Side-chain replacements in a nanobody modelled against a putative CheA kinase

The target is a putative CheA signal transduction histidine kinase from Ligilactobacillus equi, possibly a single domain of it: MLVNEFLQASQGLDGKRQVVWKNEKEQYQALTRLQSQSQGYQLITSEDGGITLNDLRIKLQALSKDEHLFLPDERPLLGYQIFHPTIICLN

The starting design is a 115-residue nanobody (VHH): QVQLVESGGGLVQAGGSLRLSCAASGFIRRAILVAWYRQAPGKEREWVAAITRAKNLKKYADSVKGRFTISRDNAKNTVYLQMNSLKPEDTAVYYCYVLSGREYWGQGTQVTVSA

Folding the sequences together gives this model.
């Protein structure tokens, strides 16, 4: 998924949502930063800290709209799911 | 692994107040989300309030906004729900919820609000 595609697809969501990812072991991890790589940016999780959807939007708006986004396990970002009013889970 | 034990439920007249506590046996400081849910008889479990780790933000369901306050004490590993101006429609079993890698639920505490 391109940066611009994610920004457009998520624009109606509450920006106060915390950004998470569910790994292959069915464990939720909080997104904390972006890391540059050869084909775009990788979403990085940590056990400490976290970012909101608005924090992520601000970071993405500083990037080229045609850059690709990758999950913490290096798979392409495909979309998001909502299972709680305070969360956005990237997948 | 986190274990959650709720307390502070009971019977109260409409307009009254209760304070729920949720004692956690694990590190709630690193929890992605701490929250309260409730389930009234014959209804689905519904979200009431939450605190997210990102920016320590508090959010409330519209039905309780302005009456309920969620808080936490990381030193005591405890989550609280202060419930003011209680109404009969607040009658439910209240559940503590923690998202910390996995989802953890308490056993629940009954809150009954009489007219």
């Amino acid at each position: 998924m391109l940066v611009n595609e994610f920004l457009q697809a998520s624009q109606g969501l509450d920006g106060k949502r915390q950004v998470v990812w569910k790994n292959e072991k069915e464990q939720y991890q909080a997104l904390t930063r972006l890391q540059s790589q050869s084909q775009g940016y990788q979403l990085i999780t940590s056990e400490d800290g976290g970012i909101t959807l608005n924090d992520l939007r601000i970071k993405l708006q500083a990037l080229s709209k045609d850059e690709h986004l990758f999950l913490p396990d290096e798979r392409p970002l495909l979309g998001y799911q909502i299972f709680h009013p305070t969360i956005i889970c990237l997948n | 692994q986190v274990q959650l034990v709720e307390s502070g439920g009971g019977l109260v007249q409409a307009g009254g107040s209760l304070r729920l506590s949720c004692a956690a046996s694990g590190f709630i400081r690193r929890a992605i989300l701490v929250a309260w849910y409730r389930q009234a008889p014959g209804k689905e479990r519904e979200w009431v309030a939450a605190i997210t780790r990102a920016k320590n933000l508090k959010k409330y369901a519209d039905s309780v906004k302005g009456r309920f306050t969620i808080s936490r004490d990381n030193a005591k590993n405890t989550v609280y729900l202060q419930m003011n101006s209680l109404k009969p429609e607040d009658t439910a079993v209240y559940y503590c919820y923690v998202l910390s890698g996995r989802e953890y639920w308490g056993q629940g505490t009954q809150v009954t609000v009489s007219a």

The site combines target strands carrying Q18 and Y28 to A30, an acidic, glycine-rich loop from S46 to T52, and the stretch from F83 to I87. The binder's CDR1 lies against the strands and target H84 and I87, CDR2 reaches Q18 and the acidic loop, and CDR3 runs beside Y28. Binder framework residues Y37 and W47 meet target H84. Residues are numbered sequentially along each chain, without an antibody numbering scheme.

All structures and binding effects described here are computed, and none has been measured. Each design makes replacements in the binder and is compared with the current lead, initially the starting design.

Design 1, R53D+L99F, is strongly disfavored by the calculation. In the lead, R53 of CDR2 hydrogen-bonds to the backbone of target S46, E47 and G49 and rests against D48, while L99 of CDR3 lies on target Y28. The variant has no reliable placement. An aspartate facing an acidic loop could be repelled, but the bulkier F99 may also contribute.

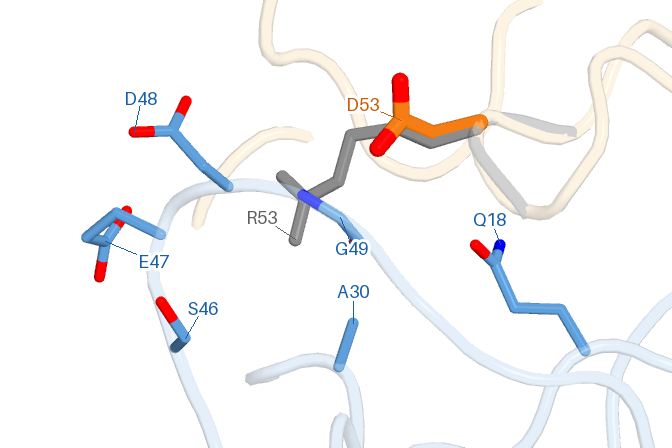
R53D laid onto the earlier design's pose, with the old side chain gray, the new one orange and target residues, including Q18 and S46 to G49, blue. In every panel, a dashed line is a polar contact in that particular model; the text follows the consensus of the predictions, so the two can differ.

Design 2 combines Y97F+L99Q, and the calculation strongly disfavors it. Both positions are in CDR3, where Y97 only grazes target F83 and L99 covers target Y28. The pair removes a hydroxyl and puts a polar amide where a hydrocarbon meets an aromatic ring. No dependable complex emerges to show which matters more.

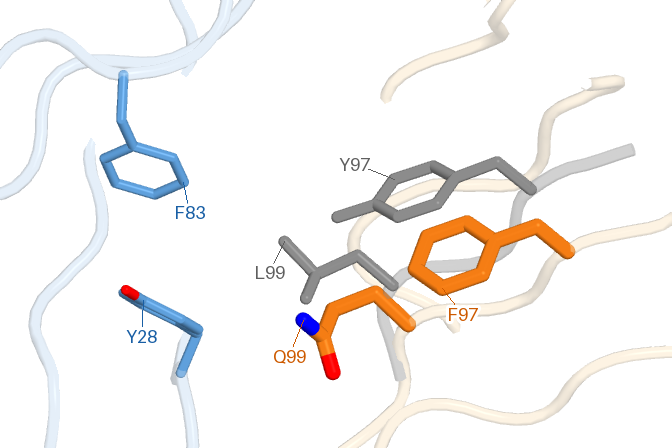
Y97F+L99Q with target Y28 and F83.

With R53S+K55P, design 3 is also heavily disfavored, and its position on the target is uncertain. Serine lacks the reach and charge that R53 brings to the acidic loop. Proline cannot reproduce the salt bridge from K55, also in CDR2, to target D55, and it restricts the backbone. Either change could be responsible.

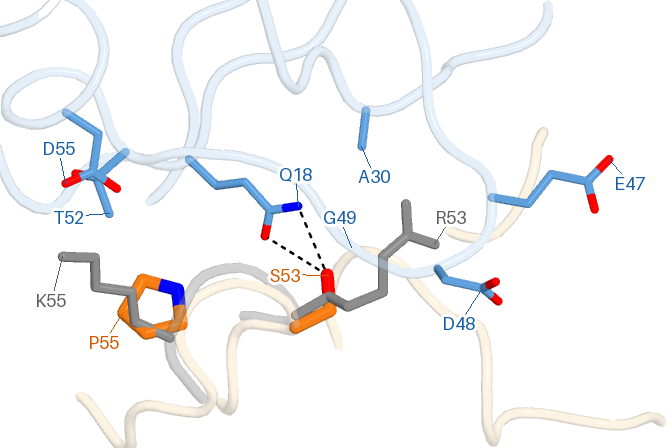
R53S+K55P with target Q18, E47 to G49, T52 and D55.

Design 4 makes the single replacement G101L and is disfavored. G101 in CDR3 forms a main-chain hydrogen bond with the backbone of target Y28. Leucine keeps this bond and adds contact with target Q27, so the contacts do not explain the setback.

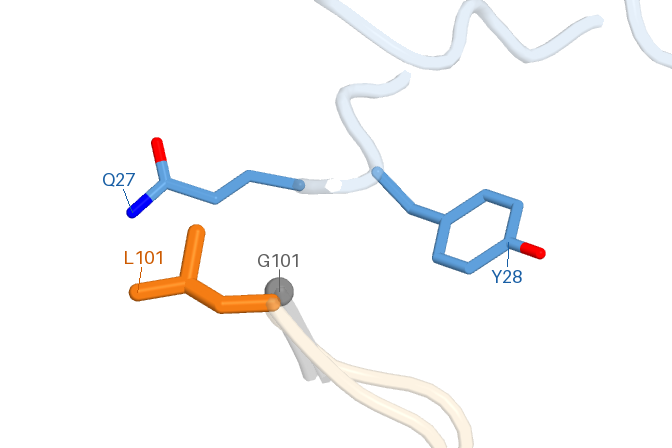
G101L with target Q27 and Y28.

For design 5, R30K+K55F, the calculation is strongly unfavorable. R30 in CDR1 sits at the fringe of target E47 and D48, and lysine preserves its charge. Phenylalanine at 55 offers neither a charge nor a hydrogen-bond donor to target D55. That is a plausible cost, but the replacements are not separated and no trustworthy binding mode is found.

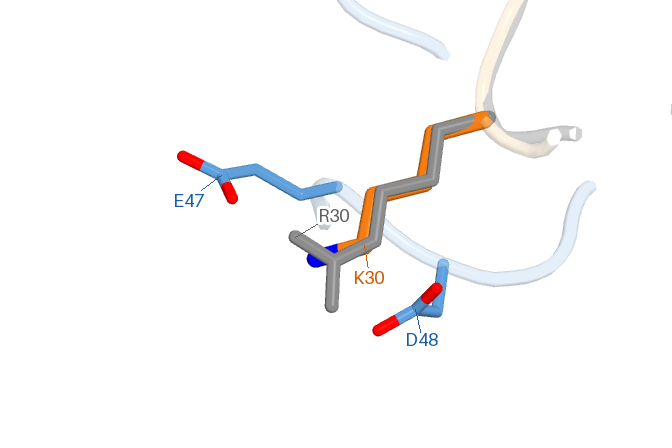
R30K with target E47 and D48.

Design 6, I32L, is disfavored by the calculation. In CDR1, I32 lies across target Y28, Q29 and A30, and its backbone hydrogen-bonds to target Q18. Leucine does the same. The two side chains differ only in where they branch, and the contacts leave the result unexplained.

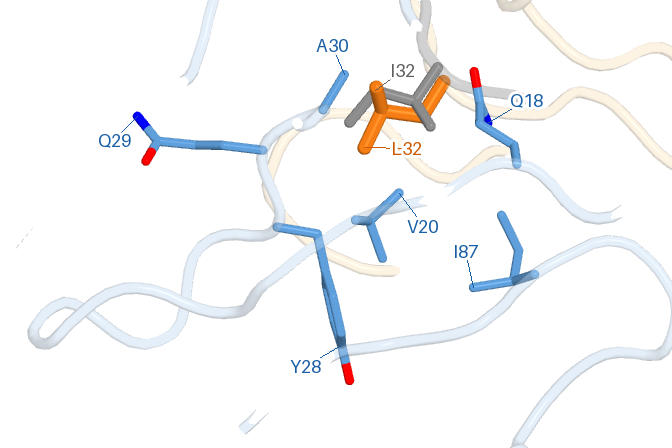
I32L with target Q18, V20, Y28 to A30 and I87.

The calculation disfavors G101P in design 7. Proline touches target Q27 and retains the main-chain bond to Y28, presumably through its carbonyl, since it has no amide hydrogen. Binder R102 gains a hydrogen bond to the backbone of target K25, while binder I32 loses contact with target A30. A stiffer CDR3 may shift the fit slightly across the strands.

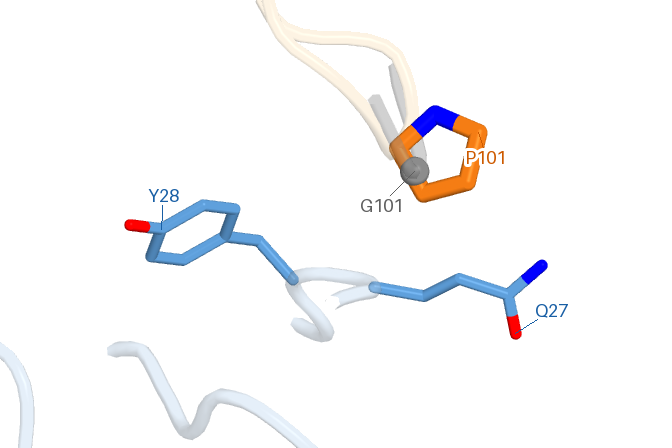
G101P with target Q27 and Y28.

Design 8, R30N+T52I, leaves the prediction essentially unchanged. N30 hydrogen-bonds to target D48, which the arginine only skims. In CDR2, I52 keeps the threonine's contact with target Q18 and also reaches T86, but binder K59 loses its hydrogen bond to the backbone of target P85. Gains and losses may cancel, and the starting design remains the current lead.

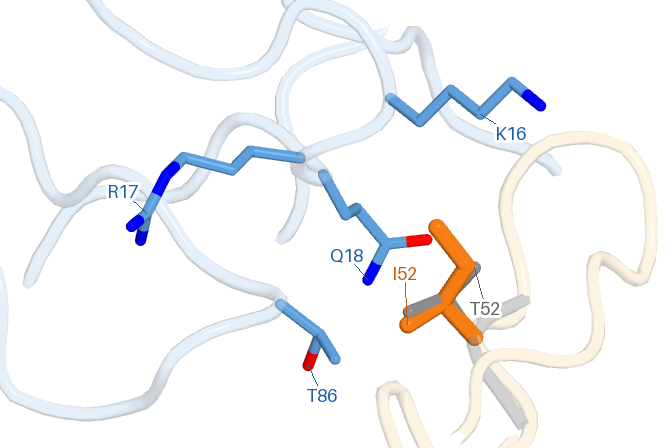
T52I with target K16, R17, Q18 and T86.

Design 9 pairs R30N+R53S and is disfavored. Here N30 has no lasting contact with the target. S53 bonds to target Q18 and the G49 backbone but gives up the arginine's bonds to S46 and E47. Binder I32 loses its hold on target Q18 and A30, and binder L33 leaves target I87. New contacts from I32 to target V20 and from L99 to target F83 apparently do not compensate.

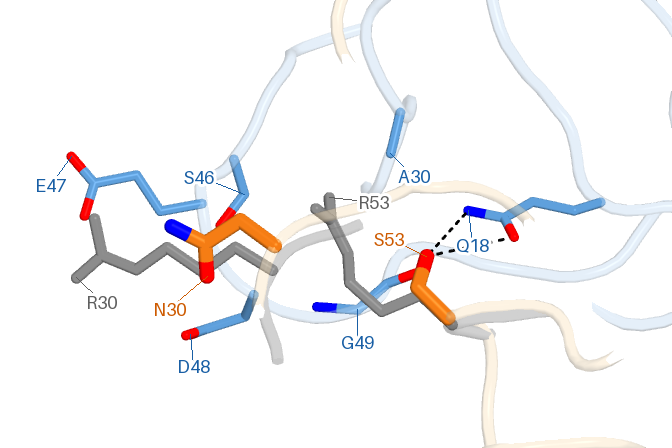
R30N+R53S with target Q18, A30 and S46 to G49.

Design 10 carries R30N alone, which the calculation disfavors. Like the arginine, N30 stays at the margin of target E47 and D48, but binder I32 and L33 lose their contacts with target A30 and I87, respectively. A positive charge near the acidic loop may help to seat CDR1. The comparison with design 8 suggests that T52I offsets this cost there.

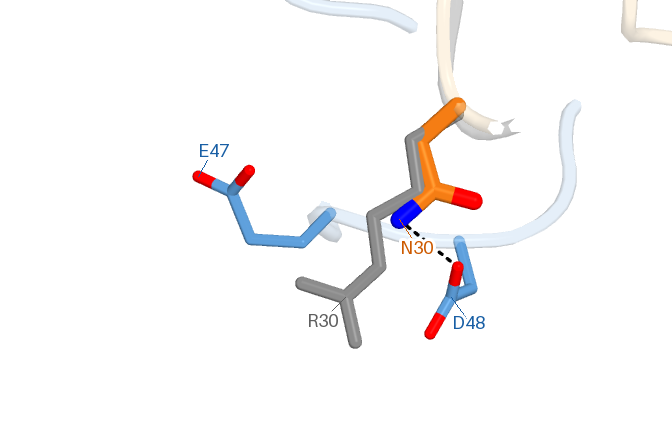
R30N with target E47 and D48.

Design 11, L33E+R102Y, is strongly favored by the calculation. In CDR1, L33 trades its nonpolar contacts with target H84 and I87 for a glutamate hydrogen bond to T86. In CDR3, where R102 hardly reaches the target, tyrosine lies along E26 and Q27 and hydrogen-bonds to the K25 backbone. Binder Y97 and E103 also gain hydrogen bonds to target H84. Better polar pairing around H84 and T86 and wider coverage of the strand could both contribute. The two replacements are carried forward together as the current lead.

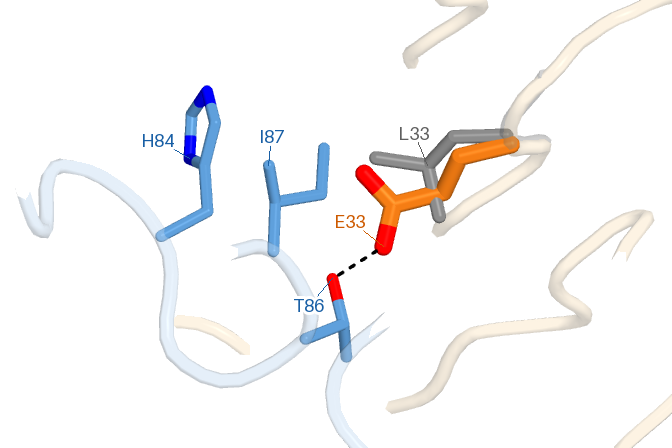
L33E with target H84, T86 and I87.

Design 12 adds L99I+G101Y and is neither favored nor disfavored. I99 still rests on target Y28. Y101 keeps the main-chain bond to Y28, touches target Q27 and hydrogen-bonds to target E47, while binder Y102 switches its hydrogen bond from target K25 to Q27. A large side chain can therefore fit at 101 in this setting, but the pair brings no net predicted gain and is not retained.

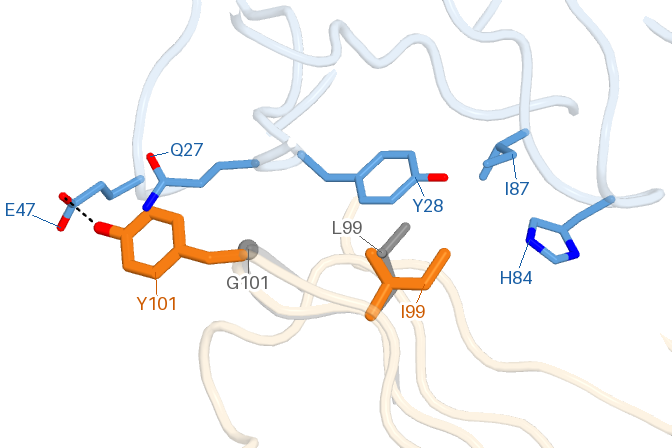
L99I+G101Y with target Q27, Y28, E47, H84 and I87.

The calculation favors design 13, I32L+K55Y. L32 reproduces the isoleucine's contacts. Y55 exchanges the lysine's salt bridge for a hydrogen bond to target D55 and lies against both T52 and D55 of the target, while binder R53 gains contact with target G49. Tyrosine offers a broad surface together with the donor that phenylalanine lacks in design 5. Although I32L alone is disfavored in design 6, that background differs, so the gain cannot be assigned firmly to K55Y. Both replacements enter the current lead.

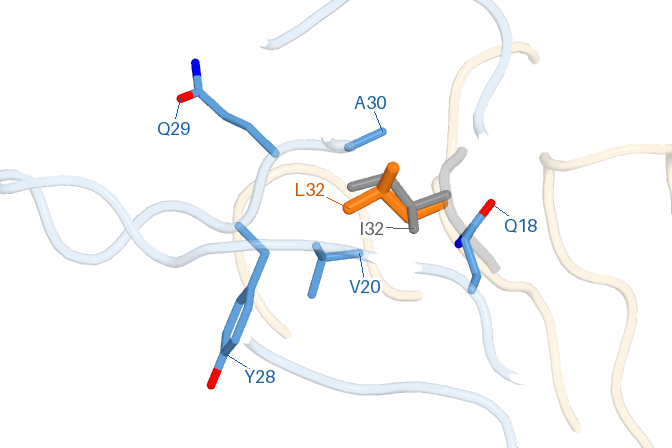
I32L with target Q18, V20 and Y28 to A30.

Design 14, L32S, is strongly disfavored. The leucine covers target Y28 to A30, and with serine the complex can no longer be modelled with confidence. Because this is the only change, it suggests that position 32 needs a sizeable nonpolar side chain to fill the space against the strand.

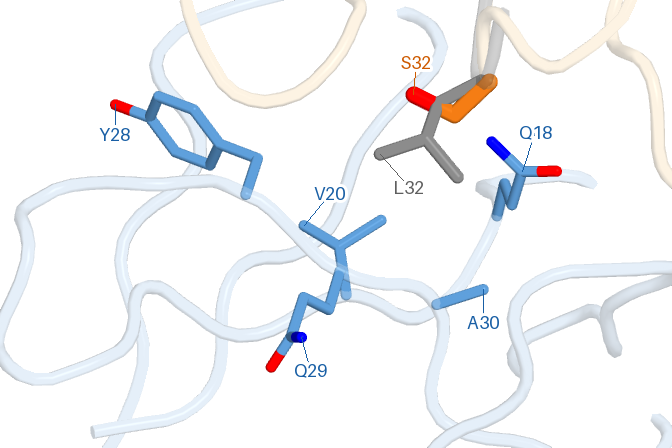
L32S laid onto the earlier design's pose, with target Q18, V20 and Y28 to A30.

In design 15, K59S is favored by the calculation. K59 of CDR2 forms a salt bridge with target D14, hydrogen-bonds to the P85 backbone and lies against T86, whereas serine merely brushes T86. The contacts do not account for the gain, although holding a flexible, charged lysine in place may cost more than its bonds return. This design becomes the current lead.

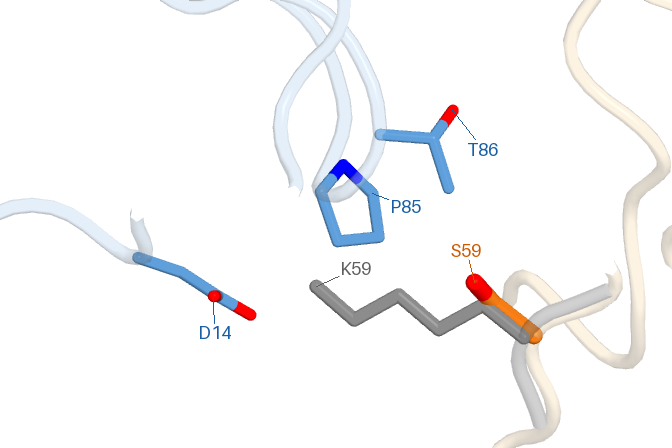
K59S with target D14, P85 and T86.

Design 16 introduces R53N and is disfavored. Asparagine keeps hydrogen bonds to target Q18 and the G49 backbone but loses those to S46 and E47, along with close packing against D48 and G49. Binder L32 picks up target V20 and loses its backbone bond to Q18. The pattern resembles design 9 and suggests that arginine's length and charge are needed to engage the whole acidic loop.

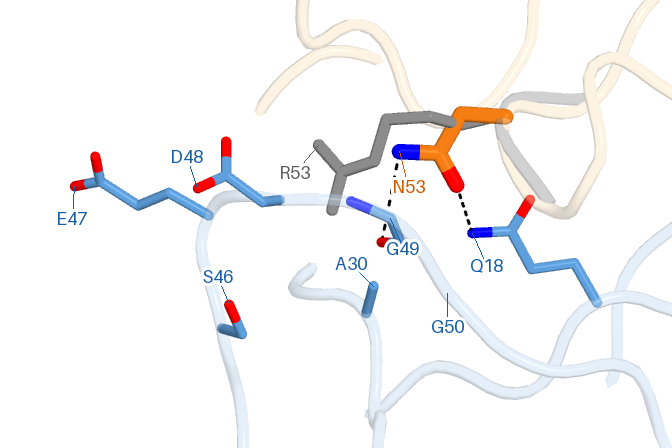
R53N with target Q18, A30 and S46 to G50.

Design 17, E33Y+G101K, is heavily disfavored by the calculation. In the current lead, E33 hydrogen-bonds to target H84 and T86, while tyrosine only packs against H84 and I87. K101 keeps the main-chain bond to target Y28 and touches Q27. Among other shifts, binder R53, L99 and Y102 lose their links to target G49, I87 and K25, respectively. The missing glutamate bonds are a plausible cause, but other replacements at 101 are disfavored on their own, so the cost may be shared.

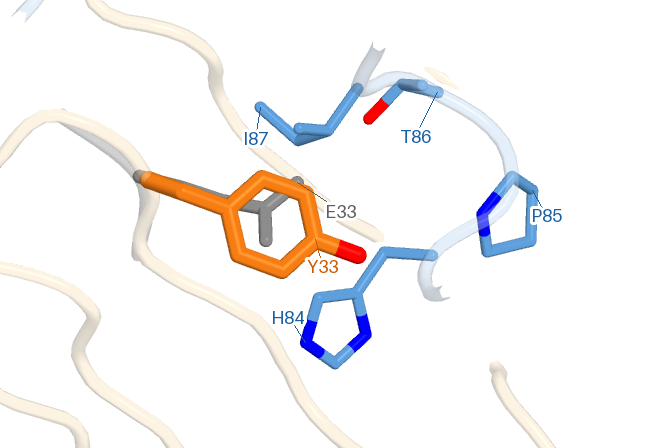
E33Y with target H84 to I87.

The best design overall is design 15, which carries I32L+L33E+K55Y+K59S+R102Y. The calculation strongly favors it over the starting design and models its interface with confidence. Its sequence is: QVQLVESGGGLVQAGGSLRLSCAASGFIRRALEVAWYRQAPGKEREWVAAITRAYNLKSYADSVKGRFTISRDNAKNTVYLQMNSLKPEDTAVYYCYVLSGYEYWGQGTQVTVSA

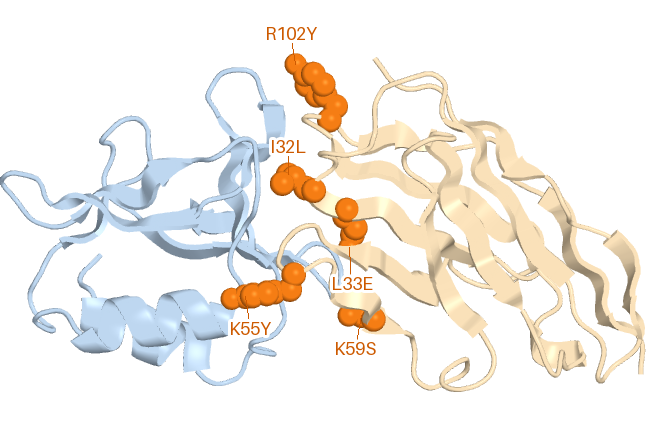
The final complex, with the target pale blue, the binder pale orange and side chains that differ from the start as orange spheres.

Against this target, the predictions favor a binder that meets the acidic loop with arginines. Binder R53 bonds to the backbone of target S46, E47 and G49, and binder R30 forms a salt bridge with target D48 in the final model. The strand from Y28 to A30 calls for a branched nonpolar residue at binder position 32, with leucine or isoleucine at 99 also covering Y28. Main-chain hydrogen bonds, from binder 32, 53 and 54 to target Q18 and from binder 101 to target Y28, complete this core.

Around it, the favored designs have glutamate at 33 for target H84 and T86, tyrosine at 102 along target K25 to Q27, and tyrosine at 55 against target T52 and D55, although each enters as part of a pair. Serine is preferred to lysine at 59. The predictions argue against shortening R53, against asparagine alone at 30, against serine at 32, and against leucine or proline in place of G101. Added contacts are not a sufficient guide, since G101L gains contact and is disfavored, whereas K59S sheds a salt bridge and is favored.